The target is a bacterial DUF302 domain-containing protein, or possibly one domain of it: MLFKLSTDKTVSAAAAALQVAVQANHFGVMQVHNLKETMTKKGVEFIPECLIFEVCQPQQAKKVLEQDMSISTALPCRISIYEEEGKTVLATLKPTTLLAMFNVPQLEVVARDVENTIVKIMKEAASN

Its site combines helices, strands and loops, and the starting design is a 63-residue minibinder that meets it with two helices and a loop: SNPNEMSREELEKFLALVQRYRRQVEAEIRAGGGGEAAQEIRRRQLRLLRWLERWARQELAAQ

Predicted complex (target, then binder):
Amino acid sequence: MLFKLSTDKTVSAAAAALQVAVQANHFGVMQVHNLKETMTKKGVEFIPECLIFEVCQPQQAKKVLEQDMSISTALPCRISIYEEEGKTVLATLKPTTLLAMFNVPQLEVVARDVENTIVKIMKEAASN
Amino acid sequence: SNPNEMSREELEKFLALVQRYRRQVEAEIRAGGGGEAAQEIRRRQLRLLRWLERWARQELAAQ
């Protein structure tokens, strides 16, 4: 269900590397959510760093949405970067797991291609 | 050669599709059914559709 990596990089350094890796692999970064800042603005104390990257490859998104527009409720792909026990973790819900919920067999290849690229991106971001 | 490059016609058709669904989602947001959880889903959909619309327009301008 999840794919996770840890790294000795700080959250900030992993985020910078992720942005580079996303672009190098022809995905776009749609938005980065800083969960700690968001929770602080809402008056909720939230101590751990957590960044959520929304990433998308437009050609793959087109293939998905042309088959089933309701999948727009589950896009774009998200990669979280957060502190855990003195290390930085990168985590994502596997695209193959997510898209299987919609039961569209025509999307199995697209889901695997997206997942393979997301895994590659995350490994590049985690590497020194 | 780029085998995944979309033709102008494919891009125009996709842009029209995205614009139609963006307008539908905007109308649903104005109507406000389903509570805050449903509205959050709609705001995420709108963010995606606007990003794809911008992308498609940039691709058309580059052709």
């Amino acid at each position: 269900m999840l794919f996770k990596l840890s790294t000795d990089k700080t959250v900030s350094a992993a985020a910078a590397a992720l942005q580079v890796a996303v672009q190098a692999n022809h995905f776009g970064v749609m938005q980065v959510h800083n969960l700690k800042e968001t929770m602080t603005k809402k008056g909720v104390e939230f101590i751990p760093e957590c960044l959520i990257f929304e990433v998308c490859q437009p050609q793959q998104a087109k293939k998905v949405l042309e088959q089933d527009m309701s999948i727009s409720t589950a896009l774009p792909c998200r990669i979280s970067i957060y502190e855990e026990e003195g290390k930085t973790v990168l985590a994502t819900l596997k695209p193959t797991t997510l898209l299987a919920m919609f039961n569209v067999p025509q999307l199995e290849v697209v889901a695997r291609d997206v997942e393979n690229t997301i895994v590659k991106i995350m490994k590049e971001a985690a590497s020194n | 050669s780029n085998p995944n490059e979309m033709s102008r016609e494919e891009l125009e058709k996709f842009l029209a599709l995205v614009q139609r669904y963006r307008r539908q989602v905007e109308a649903e947001i104005r109507a406000g059914g389903g509570g805050e959880a449903a509205q959050e889903i709609r705001r995420r959909q709108l963010r995606l559709l606007r990003w794809l619309e911008r992308w498609a327009r940039q691709e058309l301008a580059a052709q």

The target's helical stretch from Pro58 to Thr73 supplies much of the surface, joined by His26 in a loop and Met30, Gln31, Glu54 and Cys56 on strands. All structures and outcomes here are computed, not measured. Each mutant is made from the best design so far and compared with it.

How is recognition affected by tyrosine in place of the binder's loop residue Asn4, which grazes target Gln59, and glutamine in place of first-helix Phe14, which rests on target Lys62? Predicted recognition is essentially the same, and neither swap is kept. Tyr4 reaches target His26, Gln57, Gln59 and Gln60, and Gln14 hydrogen-bonds to the backbone of target Pro58, but contacts lost elsewhere may offset these gains.

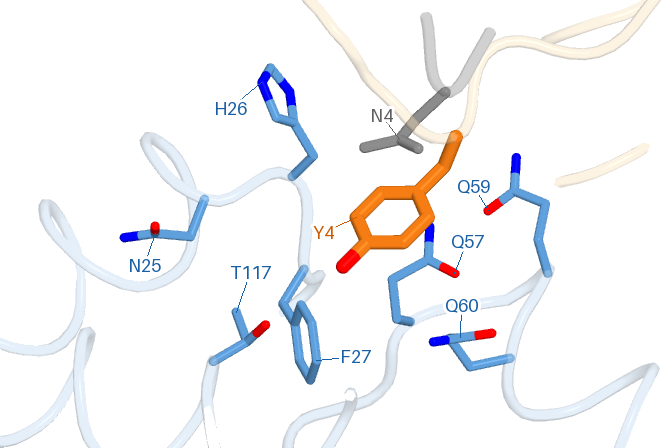
Tyrosine (orange) in place of Asn4 (gray, overlaid) near target His26, Gln57, Gln59 and Gln60 (blue). Only one of the repeated predictions is pictured each time, with dashes for its possible hydrogen bonds; the text goes by what most predictions agree on, which may be fewer bonds.

Is tyrosine in place of both Asn4 and Phe14, beside target Gln59 and Lys62 respectively, worth it? Probably, yes: a gain in binding is predicted, and both swaps are kept. Tyr14 lies against target Pro58 and Lys62 and hydrogen-bonds to their backbones. Only position 14 differs from the previous mutant, suggesting that it benefits from a ring and a hydrogen-bonding group together.

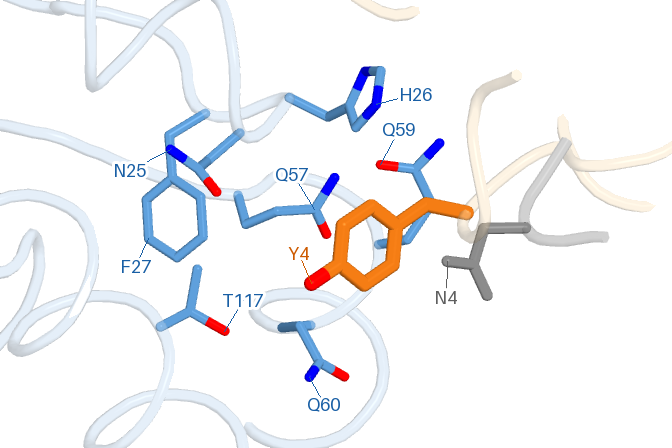
Tyrosine in place of Asn4, old and new overlaid, near target His26, Gln57, Gln59 and Gln60.

With leucine in place of second-helix Trp55, which covers target Pro58 and Gln59, does binding drop? Yes, predicted binding drops sharply, and no reliable bound arrangement emerges. Proline stacks well against aromatic rings, which leucine probably cannot imitate.

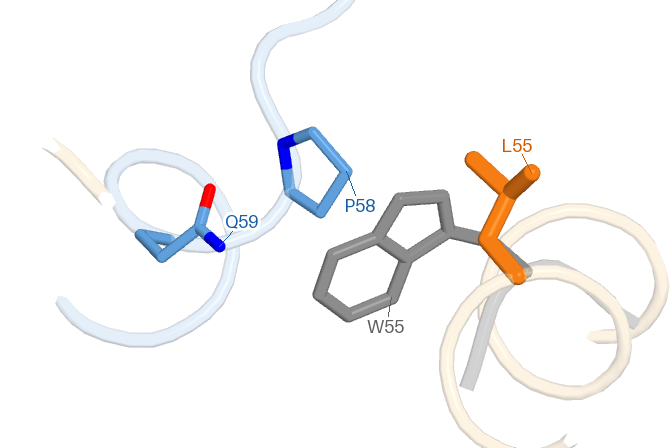
Leucine in place of Trp55, with target Pro58 and Gln59.

Would histidine in place of Tyr4, which touches target His26, Gln57, Gln59 and Gln60, change binding? Yes, it is predicted to weaken. The smaller ring keeps the glutamine contacts but loses His26, which may account for the decline.

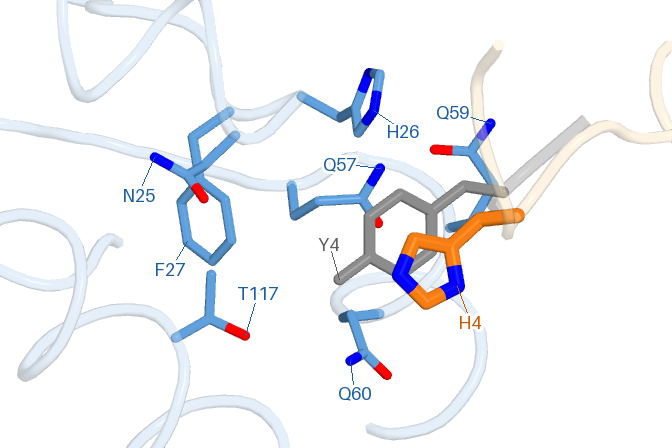
Histidine in place of Tyr4, with target His26, Gln57, Gln59 and Gln60.

What happens to recognition with phenylalanine in place of first-helix Leu17, which only brushes target Glu66? Predicted recognition improves, and the swap is kept. Phe17 meets target Leu65, Glu66 and Met69, so its ring probably covers nonpolar surface that leucine reaches poorly.

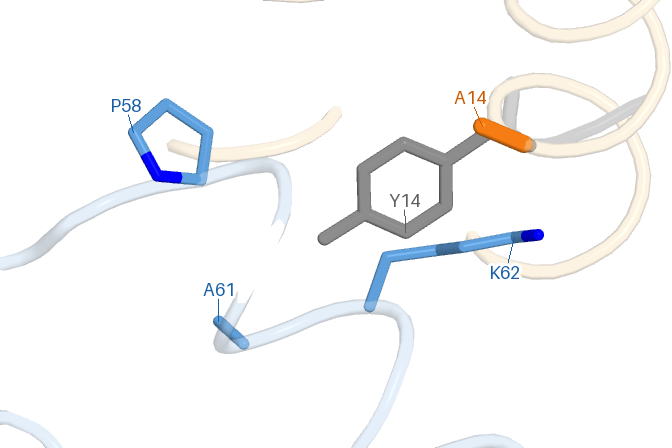

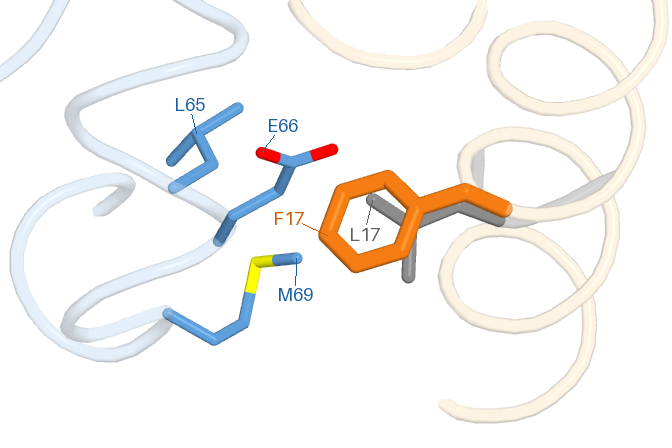

I must correct the order here: one mutant comes before that swap at position 17, while the binder still carries Leu17. Does binding change with glutamine in place of Asn2, which touches target His26, and alanine in place of Tyr14, which hydrogen-bonds to target Pro58 and Lys62? Yes, it is predicted to be far weaker. Gln2 scarcely reaches His26, and Ala14 touches Lys62 without the hydrogen bonds. Either loss could contribute.

With Phe17 installed, does binding drop with tryptophan in place of first-helix Tyr21, which rests on target Met69, plus isoleucine in place of Ala56 and leucine in place of Arg57, second-helix residues without lasting target contact? No, predicted binding climbs, and all three are kept. Trp21 still meets Met69 and the others stay clear of the target, so the contacts do not explain the gain.

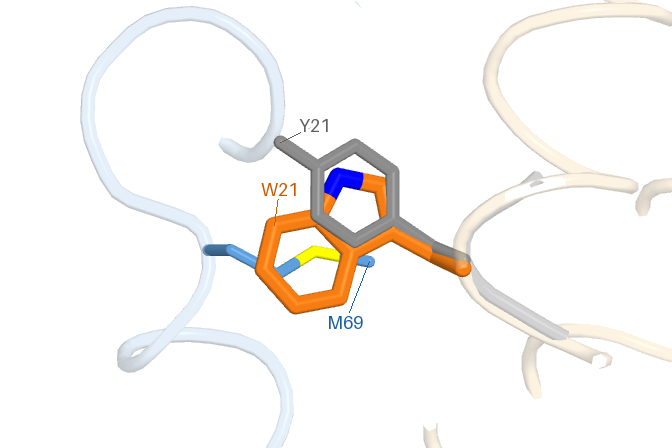
Tryptophan in place of Tyr21, with target Met69.

Would binding differ with tryptophan in place of Tyr14, lysine in place of Phe17 and phenylalanine in place of Trp55, which together cover target Pro58, Gln59, Lys62, Leu65 and Glu66? Yes, it is predicted to be far weaker. Trp14 loses the backbone hydrogen bonds, Lys17 trades packing for a salt bridge with Glu66, and Phe55 keeps the same partners. The bridge apparently cannot cover the combined cost.

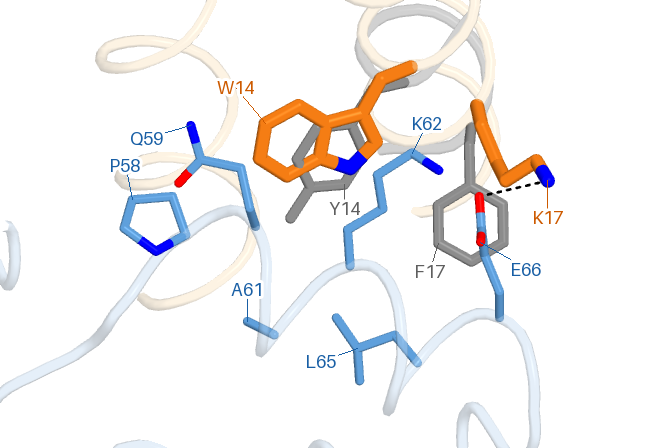
Tryptophan in place of Tyr14 and lysine in place of Phe17, with target Pro58, Lys62, Leu65 and Glu66.

How does recognition respond to isoleucine in place of Asn2, against target His26, and leucine in place of Phe17, against target Leu65 and Glu66? Predicted recognition suffers greatly. Both new side chains hardly reach the target, and binder Tyr4 loses much of its packing. A displaced loop may compound the loss of the ring.

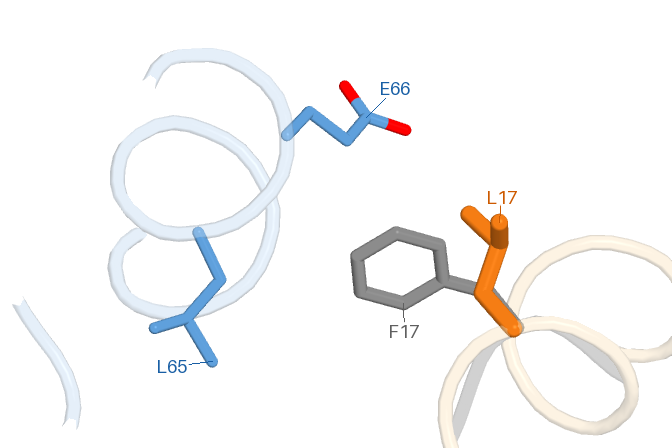
Leucine in place of Phe17, with target Leu65 and Glu66.

Is it worth putting tryptophan in place of second-helix Leu48, nestled among target Met30, Ser72 and Leu75? Probably not; binding is predicted to fall steeply. Trp48 adds target Cys56 and Leu65, but binder Tyr14, Phe17 and Gln45 each lose contact of some kind. Its bulk may shift the whole binder.

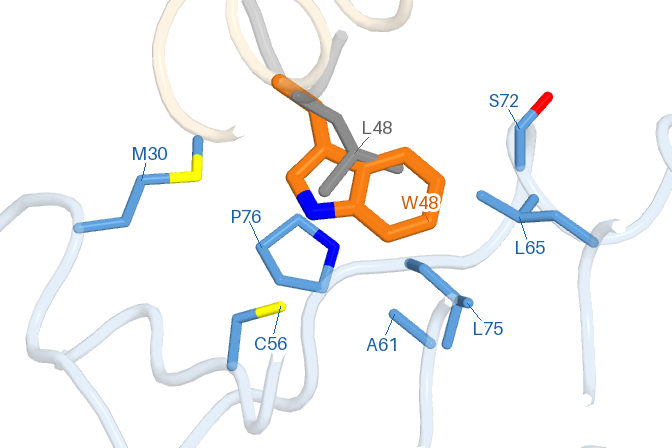
Tryptophan in place of Leu48, with target Met30, Cys56, Leu65, Ser72 and Leu75.

Binder Glu5 grazes target Gln59, Gln45 hydrogen-bonds to target Ser72, and Arg47 pairs with target Gln31 and Glu54. Does binding drop with aspartate in place of Glu5, methionine in place of Gln45 and lysine in place of Arg47? Yes, a drop is predicted. Asp5 and Lys47 keep those partners, whereas Met45 loses the hydrogen bond and binder Ile41 leaves target Thr73. Position 45 is a plausible cause, though it is not isolated.

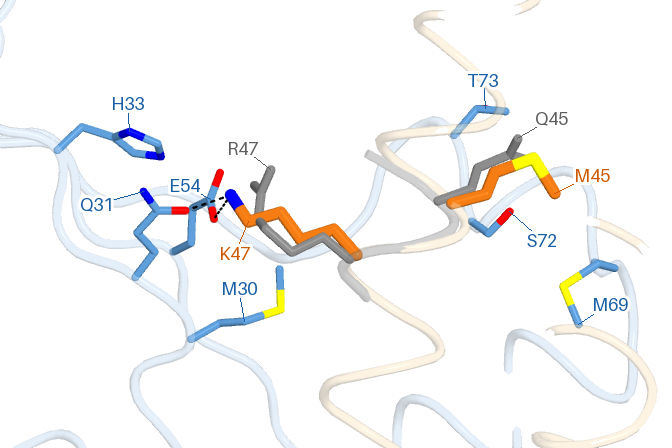
Lysine in place of Arg47 and methionine in place of Gln45, with target Gln31, Glu54, Ser72 and Thr73.

Would isoleucine in place of Asn2, glutamine in place of Glu5 and phenylalanine in place of Leu52, beside target His26, Gln59 and Pro58 respectively, alter binding? Yes, it is expected to be far weaker, with no dependable complex modelled. Crowding at position 52 is possible, but there are no contacts to judge by.

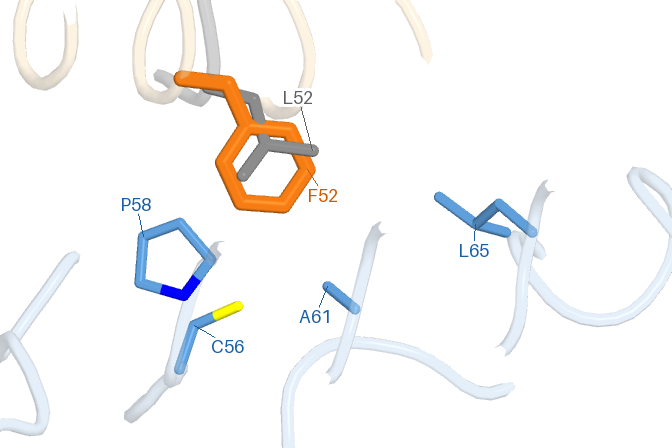
Phenylalanine in place of Leu52, with target Cys56, Pro58, Ala61 and Leu65.

What becomes of recognition with glutamine in place of Arg47, the partner of target Gln31 and Glu54, and arginine in place of Leu48, among target Met30, Ser72 and Leu75? Predicted recognition suffers badly. Arg48 takes over the Glu54 salt bridge but leaves Ser72 and Leu75 and sits near the target's positive Arg78. Charge probably suits this largely nonpolar spot poorly.

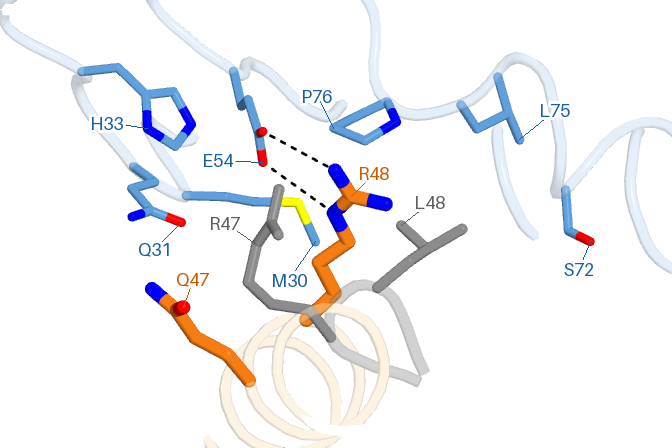
Arginine in place of Leu48 and glutamine in place of Arg47, with target Met30, Gln31, Glu54 and Leu75.

Is anything gained by proline in place of that same Leu48, proline in place of Leu49, which lacks a stable target contact, and arginine in place of Leu52, against target Pro58? Probably not; predicted binding plunges, and the binder finds no convincing placement. Consecutive prolines likely break the second helix.

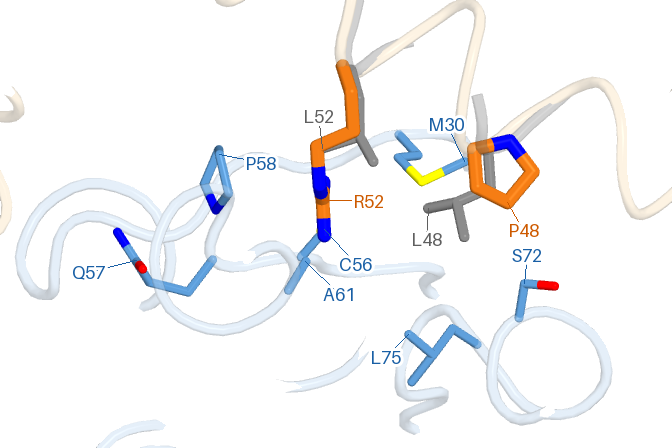
Arginine in place of Leu52 and proline in place of Leu48, overlaid on the earlier pose near target Met30, Pro58 and Leu75.

Does binding drop with glutamate in place of first-helix Lys13, which has no regular target partner? No, predicted binding holds steady, and the swap is not kept. Glu13 also stays clear of the target, probably explaining why the reversed charge matters little.

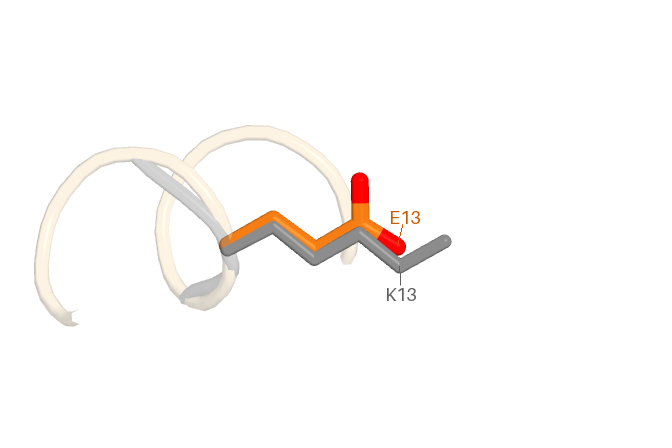
Glutamate in place of Lys13, with no target residue close enough to show.

Would binding change with leucine in place of Tyr4, methionine in place of Phe17 and phenylalanine in place of Trp21, whose target partners include His26, Leu65 and Met69 respectively? Yes, weaker binding is predicted. Leu4 loses target Gln57 and Gln60, Met17 exchanges Leu65 for Met69, and Phe21 retains Met69. Losing the rings at positions 4 and 17 may be responsible.

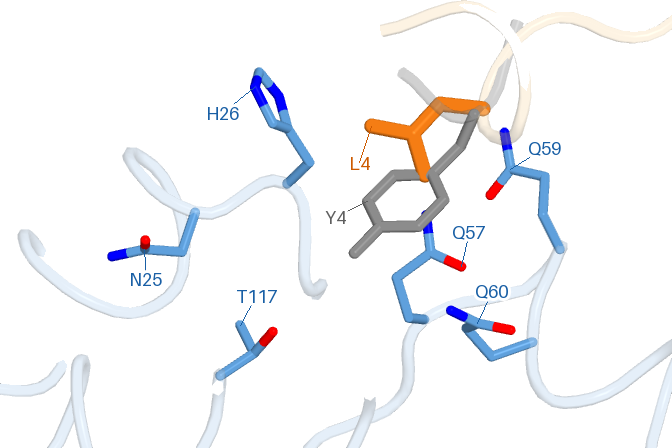
Leucine in place of Tyr4, with target His26, Gln57, Gln59 and Gln60.

How does alanine in place of loop residue Met6, which lies on target Gln59 and Lys62, affect recognition? Predicted recognition looks much the same, and Met6 stays. Ala6 only skims Gln59, suggesting that methionine's packing is dispensable.

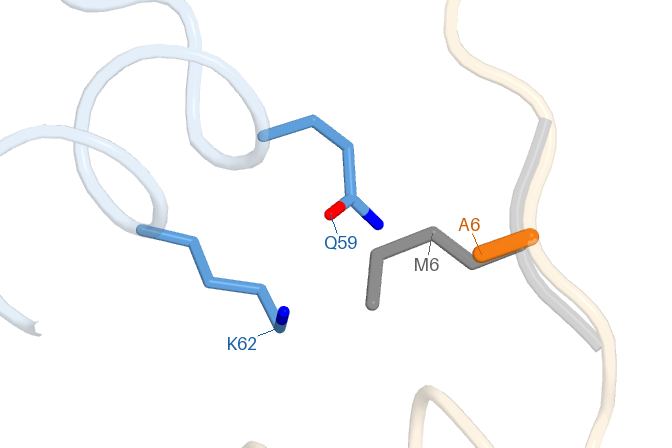
Alanine in place of Met6, with target Gln59 and Lys62.

Is arginine in place of Met6, against the same target Gln59 and Lys62, worthwhile? Probably not; a large fall in binding is predicted. Arg6 touches Gln59 but comes near target Lys63. Since alanine is tolerated, charge repulsion is a likelier cause than lost packing.

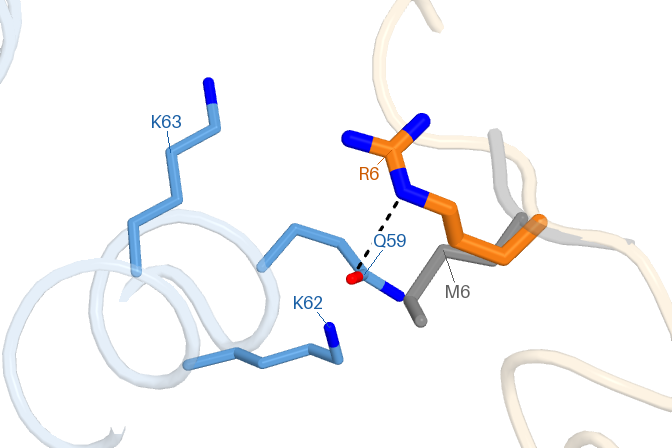
Arginine in place of Met6, with target Gln59, Lys62 and Lys63.

The overall best design carries Tyr4, Tyr14, Phe17, Trp21, Ile56 and Leu57, and is predicted to bind far better than the start, with a confidently modelled interface: SNPYEMSREELEKYLAFVQRWRRQVEAEIRAGGGGEAAQEIRRRQLRLLRWLERWILQELAAQ

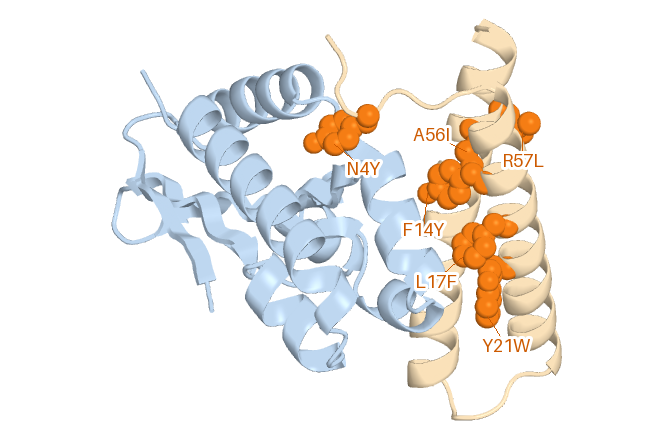
The final complex, with the target pale blue, the binder pale orange and the changed side chains as orange spheres.

The predictions favor aromatic side chains along this site: Tyr4 by target His26 and the nearby glutamines, Tyr14 hydrogen-bonding to the target backbone at Pro58 and Lys62, Phe17 on target Leu65 and Glu66, and Trp55 over target Pro58. Binder Trp21, Trp51 and Leu52 add packing, though none is tested alone. The predictions also favor a moderately sized nonpolar residue, leucine, at binder position 48 and, less certainly, polar Gln45 and Arg47 facing target Ser72 and Glu54. They argue against bulk or charge at 48, positive charge at 6, prolines in the second helix, and smaller side chains at 4, 14, 17 or 55.